# Side-chain swaps in a nanobody against acylphosphatase

Target, acylphosphatase from Gammaproteobacteria: MKKIQVKVNGKVQGVWFRQSTKQVAQELGIVGYAHNLPDSSVDVVAIGEEESIRQLIHFLEKGPELALVTGITISDYHGAGFTSFTTD

Starting nanobody, numbered sequentially along its chain: QVQLQESGGGLVQAGGSLRLSCAASGNVKNIIISGWYRQAPGKEREFVAGIFRNGGTGYADSVKGRFTISRDNAKNTVYLQMNSLKPEDTAVYYCAVTSLERSPDPRELSYWGQGTQVTVSS

Co-folded model of the target and the binder:
């Protein structure tokens, strides 16, 4: 299992972005969350198989229906686990 | 490989309606998200409406209540019904999909149509 935290920058705080991220995560068997941050970015925590995590990262970087993303920052996640993928 | 073809654009008076279609062909079985986007002259592309494989939908605030997205799975076609059109809706409308395919190189998650012009006169 790979555990990451991704800060997503851009025009990304629309309901569609977080819901699309949740849909992709659920299709990939990924648990975690997507939450809005006060600085207009989105905080994504993702725990799943390495191949699934790579696909989620690619979606977050370059999804054309989400051409609002300007960049991402990826780090290791060290916090508590999850049983599902949620949004705020 | 997914190919998308938009149709249904045109010129319409304010208050009128249009229905856009997006027909998908190729490897359509792995499409999980379908959507409509638009780009007006001098503006950035923006999200309009989307539909998930499970039927959930989403809309931009500027079109809620006026536009409806729907899907015909037998025809692999997504529709955008646009009612109460305004001059501000004038744009090129693009269909796009997200496909989750098993691949050694998954860089091609998304596919776009060539766009269809919608012009709303005042």
């Amino acid at each position: 299992m790979k555990k990451i935290q991704v800060k997503v920058n851009g025009k990304v705080q629309g309901v569609w972005f977080r819901q699309s991220t949740k849909q992709v995560a659920q299709e990939l068997g990924i648990v975690g969350y997507a939450h809005n941050l006060p600085d207009s970015s989105v905080d994504v925590v993702a725990i799943g198989e390495e191949e699934s995590i790579r696909q989620l990262i690619h979606f977050l970087e370059k999804g054309p229906e989400l051409a609002l993303v300007t960049g991402i920052t990826i780090s290791d996640y060290h916090g508590a686990g999850f049983t599902s993928f949620t949004t705020d | 490989q997914v190919q998308l073809q938009e149709s249904g654009g045109g010129l319409v008076q304010a208050g009128g309606s249009l229905r856009l279609s997006c027909a998908a062909s190729g490897n359509v079985k792995n499409i999980i998200i379908s959507g409509w986007y638009r780009q007006a002259p001098g503006k950035e592309r923006e999200f309009v409406a989307g539909i998930f494989r499970n039927g959930g939908t989403g809309y931009a605030d500027s079109v809620k209540g006026r536009f409806t997205i729907s899907r015909d799975n037998a025809k692999n076609t997504v529709y955008l019904q646009m009612n109460s059109l305004k001059p501000e809706d004038t744009a090129v409308y693009y269909c796009a999909v997200t496909s989750l395919e098993r691949s050694p190189d998954p860089r091609e998650l998304s596919y776009w149509g060539q766009g269809t012009q919608v012009t709303v006169s005042s």

All structures and binding outcomes described here were computed predictions, not laboratory measurements.

## Trial 1: Leucines in place of Phe52 and Thr98, threonine in place of Ser110

Together, these swaps in CDR2 and CDR3 decreased predicted affinity relative to the starting design. Leu52 kept phenylalanine's contacts with target Trp16, Gln19, Ser20 and Gln23. Leu98 still met target Phe59 but lacked threonine's hydrogen bond to Glu65, while Thr110 traded packing against target Pro64 for a hydrogen bond to Lys62. Binder Glu44 also lost its salt bridge to target Lys11. No single swap could be blamed, and none was kept.

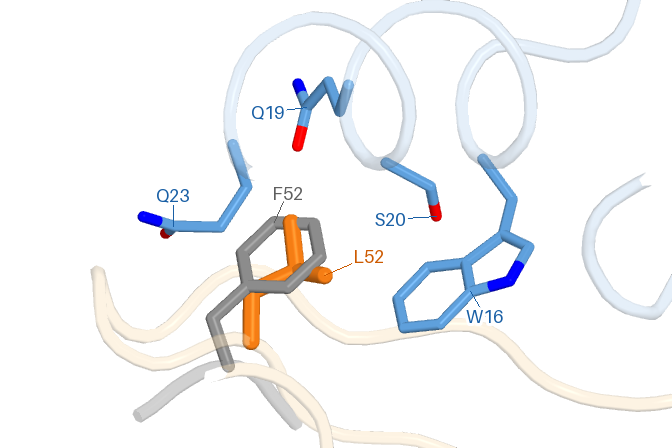
Leucine (new, orange) in place of Phe52 (old, gray), with target Trp16, Gln19, Ser20 and Gln23 (blue). Dashes in these pictures mark polar contacts in a single prediction; the text counts only contacts that most of the models share.

## Trial 2: Isoleucine in place of Arg107

Predicted affinity held about level after this CDR3 swap, so the starting design stood. Both residues hydrogen-bonded to target His58 through their backbone, which probably explained why the side chain mattered little.

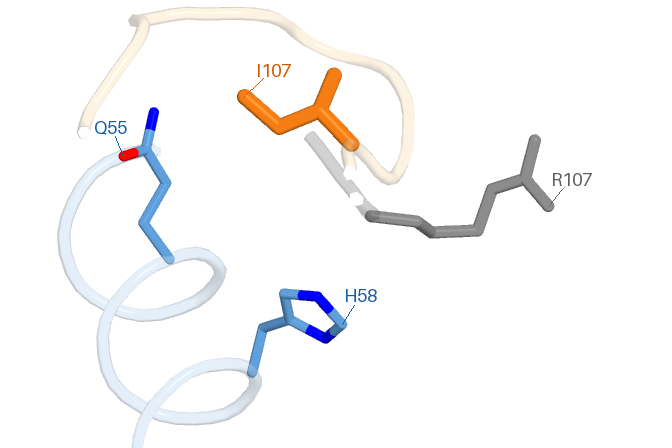
Isoleucine in place of Arg107, with target Gln55 and His58.

## Trial 3: Leucine in place of Glu108

This CDR3 swap increased predicted affinity and gave the best design so far. Glutamate had only grazed target His58, whereas leucine lay against the target's helical residues Val24 and Gln55 and made a backbone hydrogen bond to Gln55. Binder Pro106 gained target Leu28 and Glu51, although binder Ile32 and Leu100 left Val24. A nonpolar side chain probably suited this partly hydrophobic surface better than a carboxylate, which is costly to remove from water.

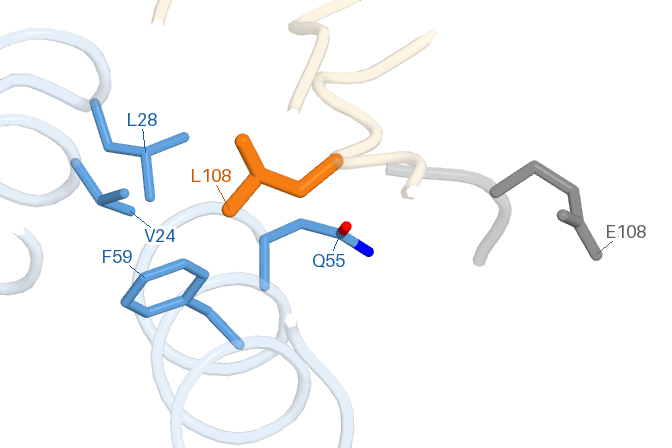
Leucine in place of Glu108, with target Val24, Leu28, Gln55 and Phe59, the old binder overlaid on the new pose.

## Trial 4: Glutamate in place of Leu100

Compared with the Leu108 design, this CDR3 swap sharply decreased predicted affinity. Leu100 had rested against target Glu27, so glutamate plausibly brought like charges together. The variant could not be placed reliably on the target, leaving its contacts unknown.

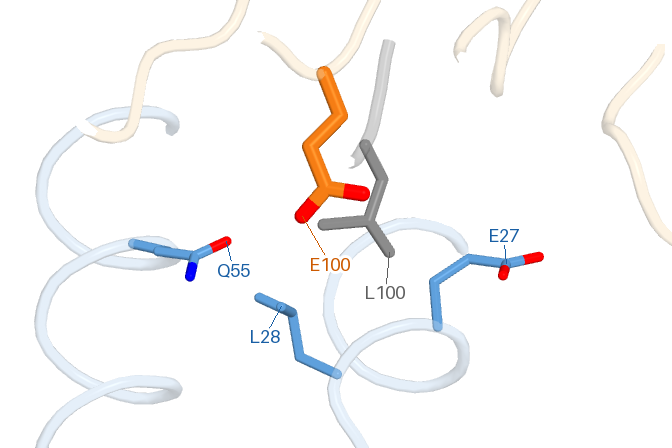
Glutamate in place of Leu100, with target Glu27, Leu28 and Gln55.

## Trial 5: Histidine in place of Leu108

A large decrease in predicted affinity followed this swap, and leucine stayed. Where leucine had engaged target Val24 and Gln55, histidine found no lasting partner. Binder Arg102 also lost its salt bridge and hydrogen bond to target Glu27. The flat, polar ring seemed a poor substitute for an aliphatic side chain in seating CDR3.

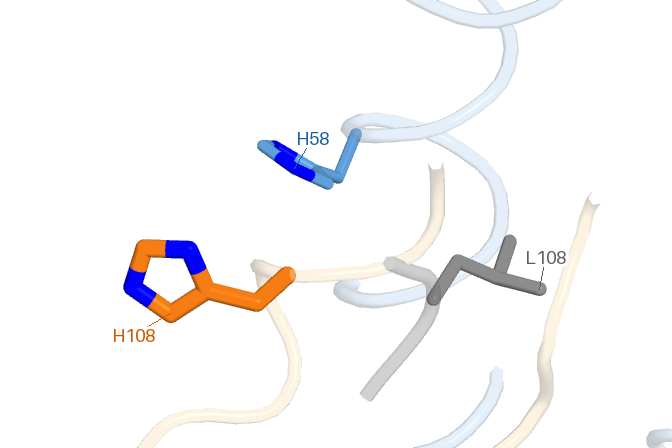
Histidine in place of Leu108, with target His58, the old binder overlaid on the new pose.

## Trial 6: Arginine in place of Gly50, lysine in place of Arg102, tyrosine in place of Arg107

With these swaps, predicted affinity decreased steeply, and no trustworthy complex emerged. Beforehand, CDR2's Gly50 had brushed target Trp16, while in CDR3 Arg102 had paired with target Glu27 and Arg107 had skimmed target Gln55. Crowding near Trp16 or poorer pairing with Glu27 could have contributed, but the trial did not separate them.

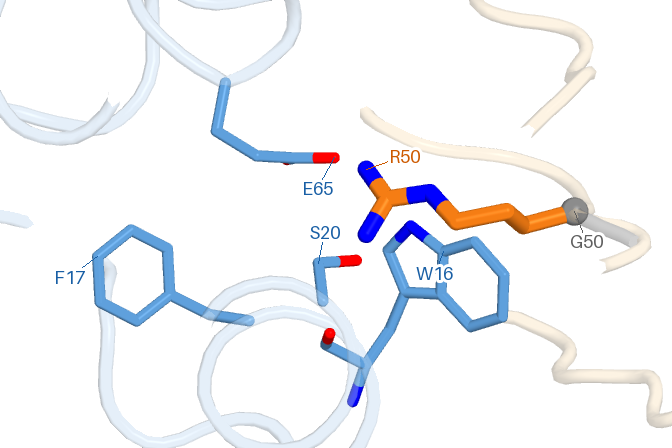
Arginine in place of Gly50, overlaid on the earlier pose, with target Trp16, Phe17, Ser20 and Glu65.

## Trial 7: Valine in place of Ile33, tyrosine in place of Gly50, phenylalanine in place of Gly58

This combination greatly decreased predicted affinity. Ile33 in CDR1 had leaned on target Trp16, which both CDR2 glycines touched lightly. Shortening Ile33 while adding aromatic rings may have spoiled the fit around the tryptophan, but the modelled complex was too uncertain to tell.

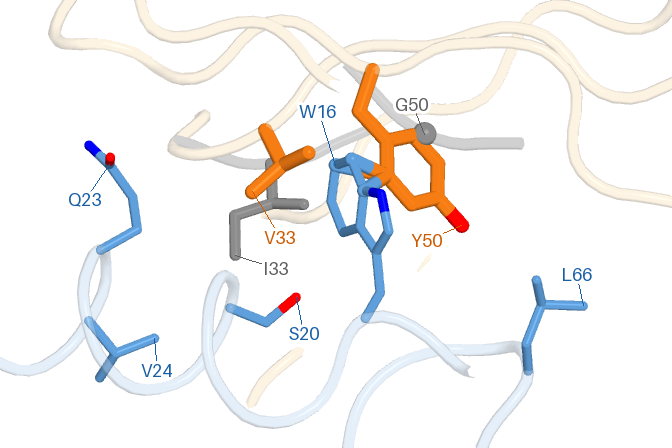
Valine in place of Ile33 and tyrosine in place of Gly50, with target Trp16, Ser20, Gln23, Val24 and Leu66.

## Trial 8: Leucine in place of Gly50

Made alone, this CDR2 swap caused a large decrease in predicted affinity. Leucine packed against target Trp16 more fully than glycine had, but the nanobody shifted, separating its Arg102 from target Glu27 and its Tyr37 from target Pro64. New contacts, including binder Asn54 with target Gln23, did not compensate. The original arrangement apparently had little room for a side chain here.

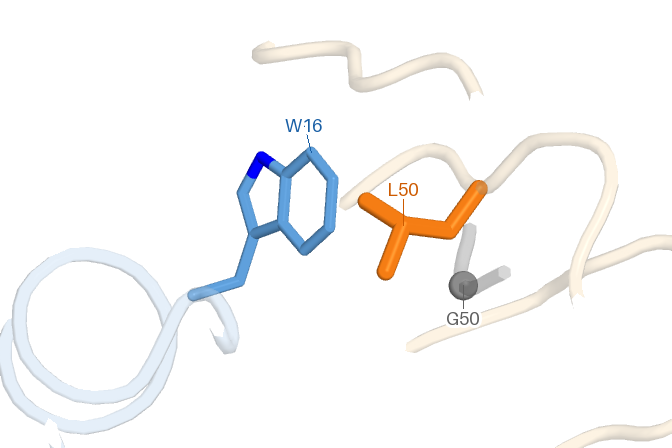
Leucine in place of Gly50, with target Trp16.

## Trial 9: Phenylalanine in place of Leu108

Predicted affinity decreased sharply with this CDR3 swap. The ring retained target Val24 and Gln55 and also reached Leu28, but position 108 lost its backbone hydrogen bond to Gln55, which bonded to binder Pro106 instead. Binder Tyr37 left target Pro64. The contacts did not fully explain so large a loss, though shape seemed to matter beyond hydrophobicity.

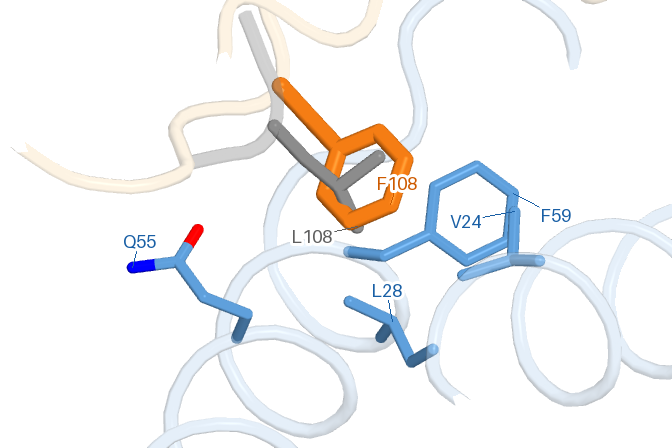
Phenylalanine in place of Leu108, with target Val24, Leu28, Gln55 and Phe59.

## Trial 10: Proline in place of Thr57

This CDR2 swap left predicted affinity essentially unchanged and was not kept. Both residues scarcely reached target Trp16, suggesting a peripheral position. In the framework, Trp112 gained target Glu65 while Tyr37 lost target Pro64.

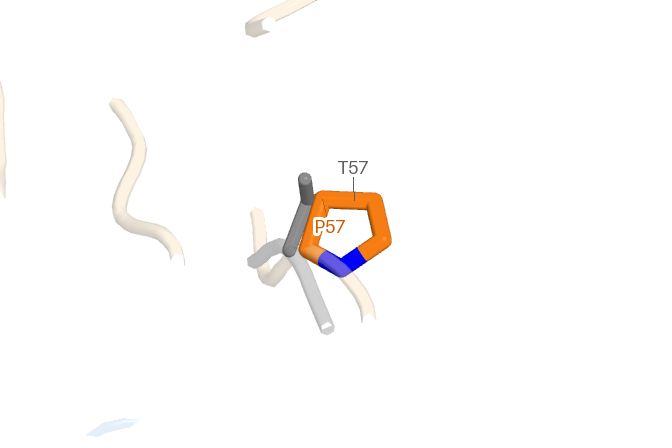
Proline in place of Thr57, with no target residue near enough to draw.

## Trial 11: Aspartate in place of Gly50

Aspartate here greatly decreased predicted affinity, and the nanobody's placement became uncertain. It may have forced both bulk and charge against target Trp16. Since nonpolar leucine had also fared badly, lack of space was the simplest shared explanation.

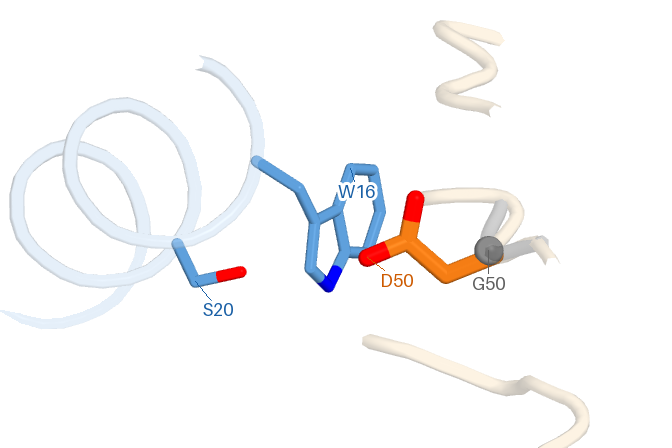
Aspartate in place of Gly50, overlaid on the earlier pose, with target Trp16 and Ser20.

## Trial 12: Tryptophan in place of Leu100

The result of this CDR3 swap was a steep decrease in predicted affinity, with no dependable complex to inspect. The indole may have been too large for leucine's spot beside target Glu27. Taken with glutamate, it suggested a need for a medium-sized, nonpolar residue.

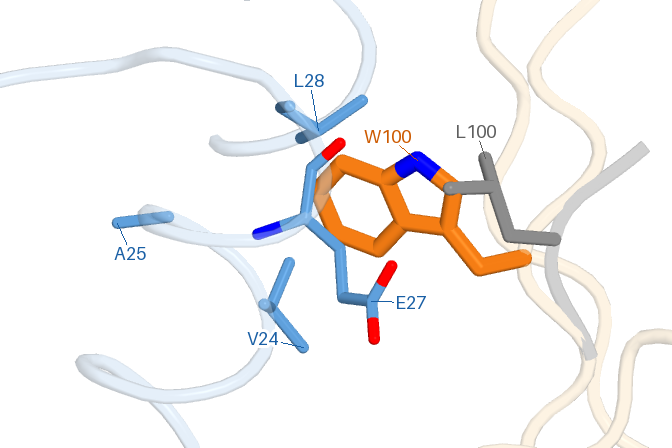
Tryptophan in place of Leu100, overlaid on the earlier pose, with target Val24, Ala25, Glu27 and Leu28.

## Trial 13: Arginine in place of Ile32

Predicted affinity decreased greatly after this CDR1 swap. Ile32 had sat against target Glu27, with which arginine could in principle form a salt bridge, yet no reliable binding arrangement appeared. Compact nonpolar packing perhaps mattered more here than opposite charge.

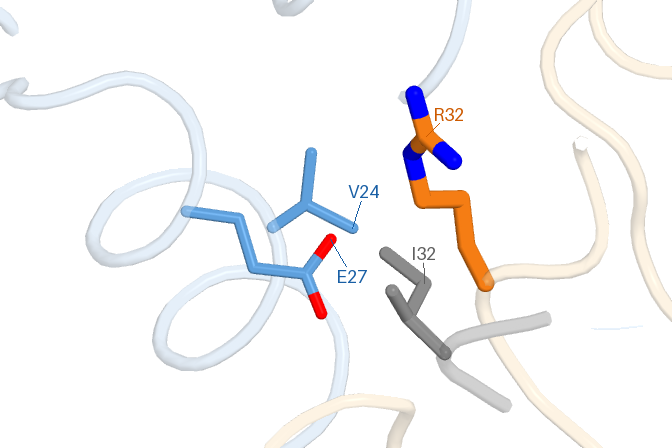
Arginine in place of Ile32, with target Val24 and Glu27.

## Trial 14: Leucine in place of Arg107

This swap made little difference to predicted affinity. Like arginine, leucine only skimmed target Gln55, supporting the view that this CDR3 side chain contributed little. The best design so far still differed from the start only by Leu108.

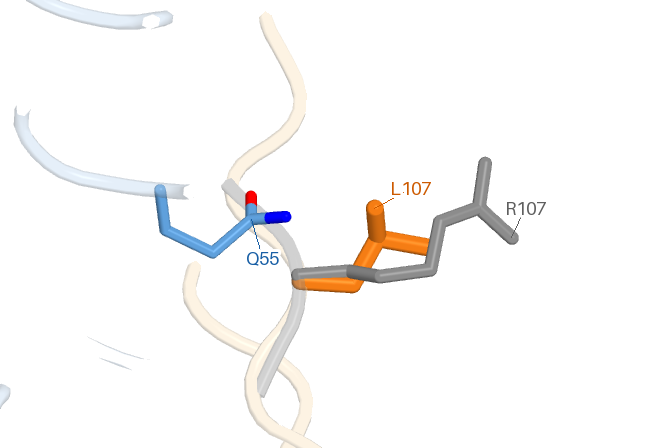
Leucine in place of Arg107, with target Gln55.

## Trial 15: Leucine in place of Phe52

On its own, this CDR2 swap increased predicted affinity and was carried forward. Leucine covered the same helical target residues as phenylalanine: Trp16, Gln19, Ser20 and Gln23. Binder Ile32 regained target Val24, and binder Asn54 made a backbone hydrogen bond to Gln23. The smaller side chain may have let neighboring residues settle against the helix. In trial 1, the accompanying swaps or the absence of Leu108 could have hidden this benefit.

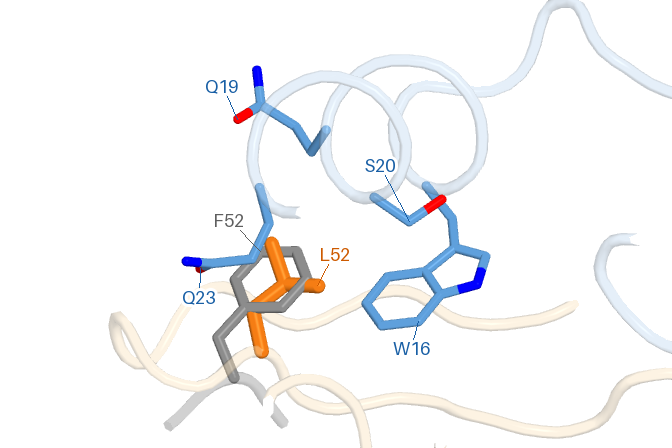
Leucine in place of Phe52, with target Trp16, Gln19, Ser20 and Gln23.

## Trial 16: Phenylalanine in place of Leu52, threonine in place of Ser103, asparagine in place of Leu108

Against the design carrying Leu52 and Leu108, these swaps sharply decreased predicted affinity and were dropped. Phe52 kept the same partners, and CDR3's Thr103 grazed target Glu51 where serine had made no stable contact. Asn108 lost leucine's hold on target Gln55, the nanobody shifted, and its Arg102 lost the salt bridge to target Glu27. Earlier single swaps made the removal of both leucines a likely cause.

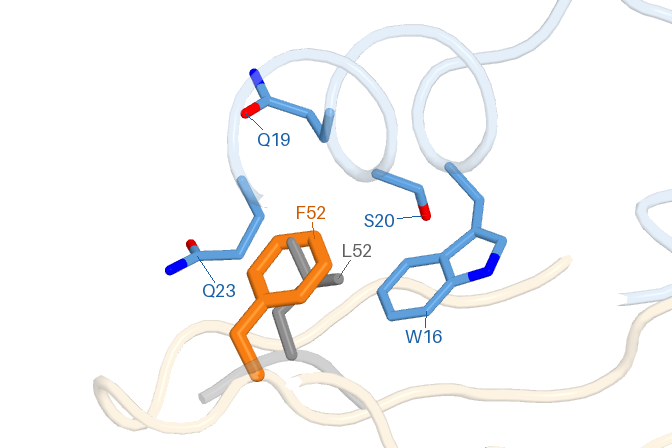
Phenylalanine in place of Leu52, with target Trp16, Gln19, Ser20 and Gln23.

## Trial 17: Lysine in place of Arg53, leucine in place of Thr98, threonine in place of Asp105

Predicted affinity increased with this set, and all three swaps were kept. In CDR2, Lys53 preserved arginine's packing and salt bridge with target Glu27 and added contact with Gln23. In CDR3, Leu98 met target Phe59 where threonine had by then no stable partner, while Thr105 touched target Glu51 less than aspartate had. Binder Phe47 gained target Leu66, and binder Ile33 left Phe59. Better nonpolar packing may have helped, but no swap could be credited individually.

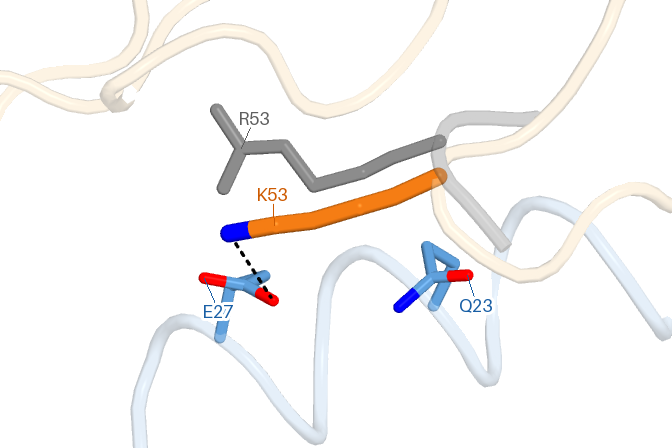
Lysine in place of Arg53, with target Gln23 and Glu27.

## The final design and what the predictions favored

The best design overall carried Leu52, Lys53, Leu98, Thr105 and Leu108, and its predicted affinity was far higher than at the start.

Final sequence: QVQLQESGGGLVQAGGSLRLSCAASGNVKNIIISGWYRQAPGKEREFVAGILKNGGTGYADSVKGRFTISRDNAKNTVYLQMNSLKPEDTAVYYCAVLSLERSPTPRLLSYWGQGTQVTVSS

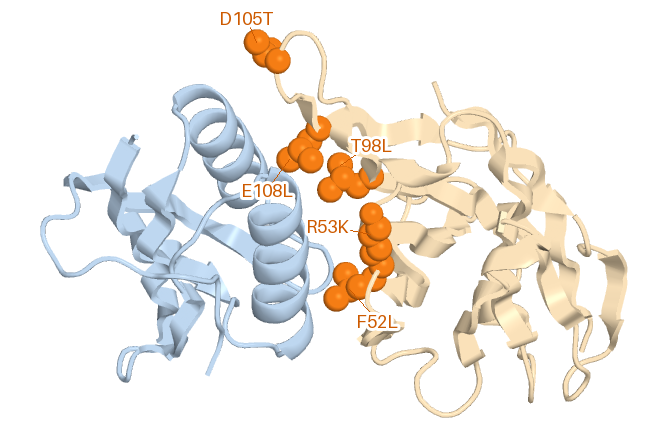
The final complex, with the target pale blue, the binder pale orange and side chains that differ from the start as orange spheres.

The predictions favored medium-sized aliphatic side chains against the target's helices. Single swaps supported binder Leu52 beside target Trp16, Gln19 and Ser20, binder Leu108 on target Val24 and Gln55, and binder Ile32 and Leu100 around target Glu27. The confidently modelled final complex also placed binder Leu98 on target Phe59, paired the binder's positive Lys53 and Arg102 with Glu27, and set framework Tyr37 and Phe47 against the target's Glu65 loop, though these roles were not tested separately.

Binder positions 57 and 107 tolerated the single swaps tried, without gain. The predictions disfavored adding a side chain at binder Gly50, placing arginine at 32 or glutamate at 100, and putting polar or aromatic residues in place of Leu100 and Leu108.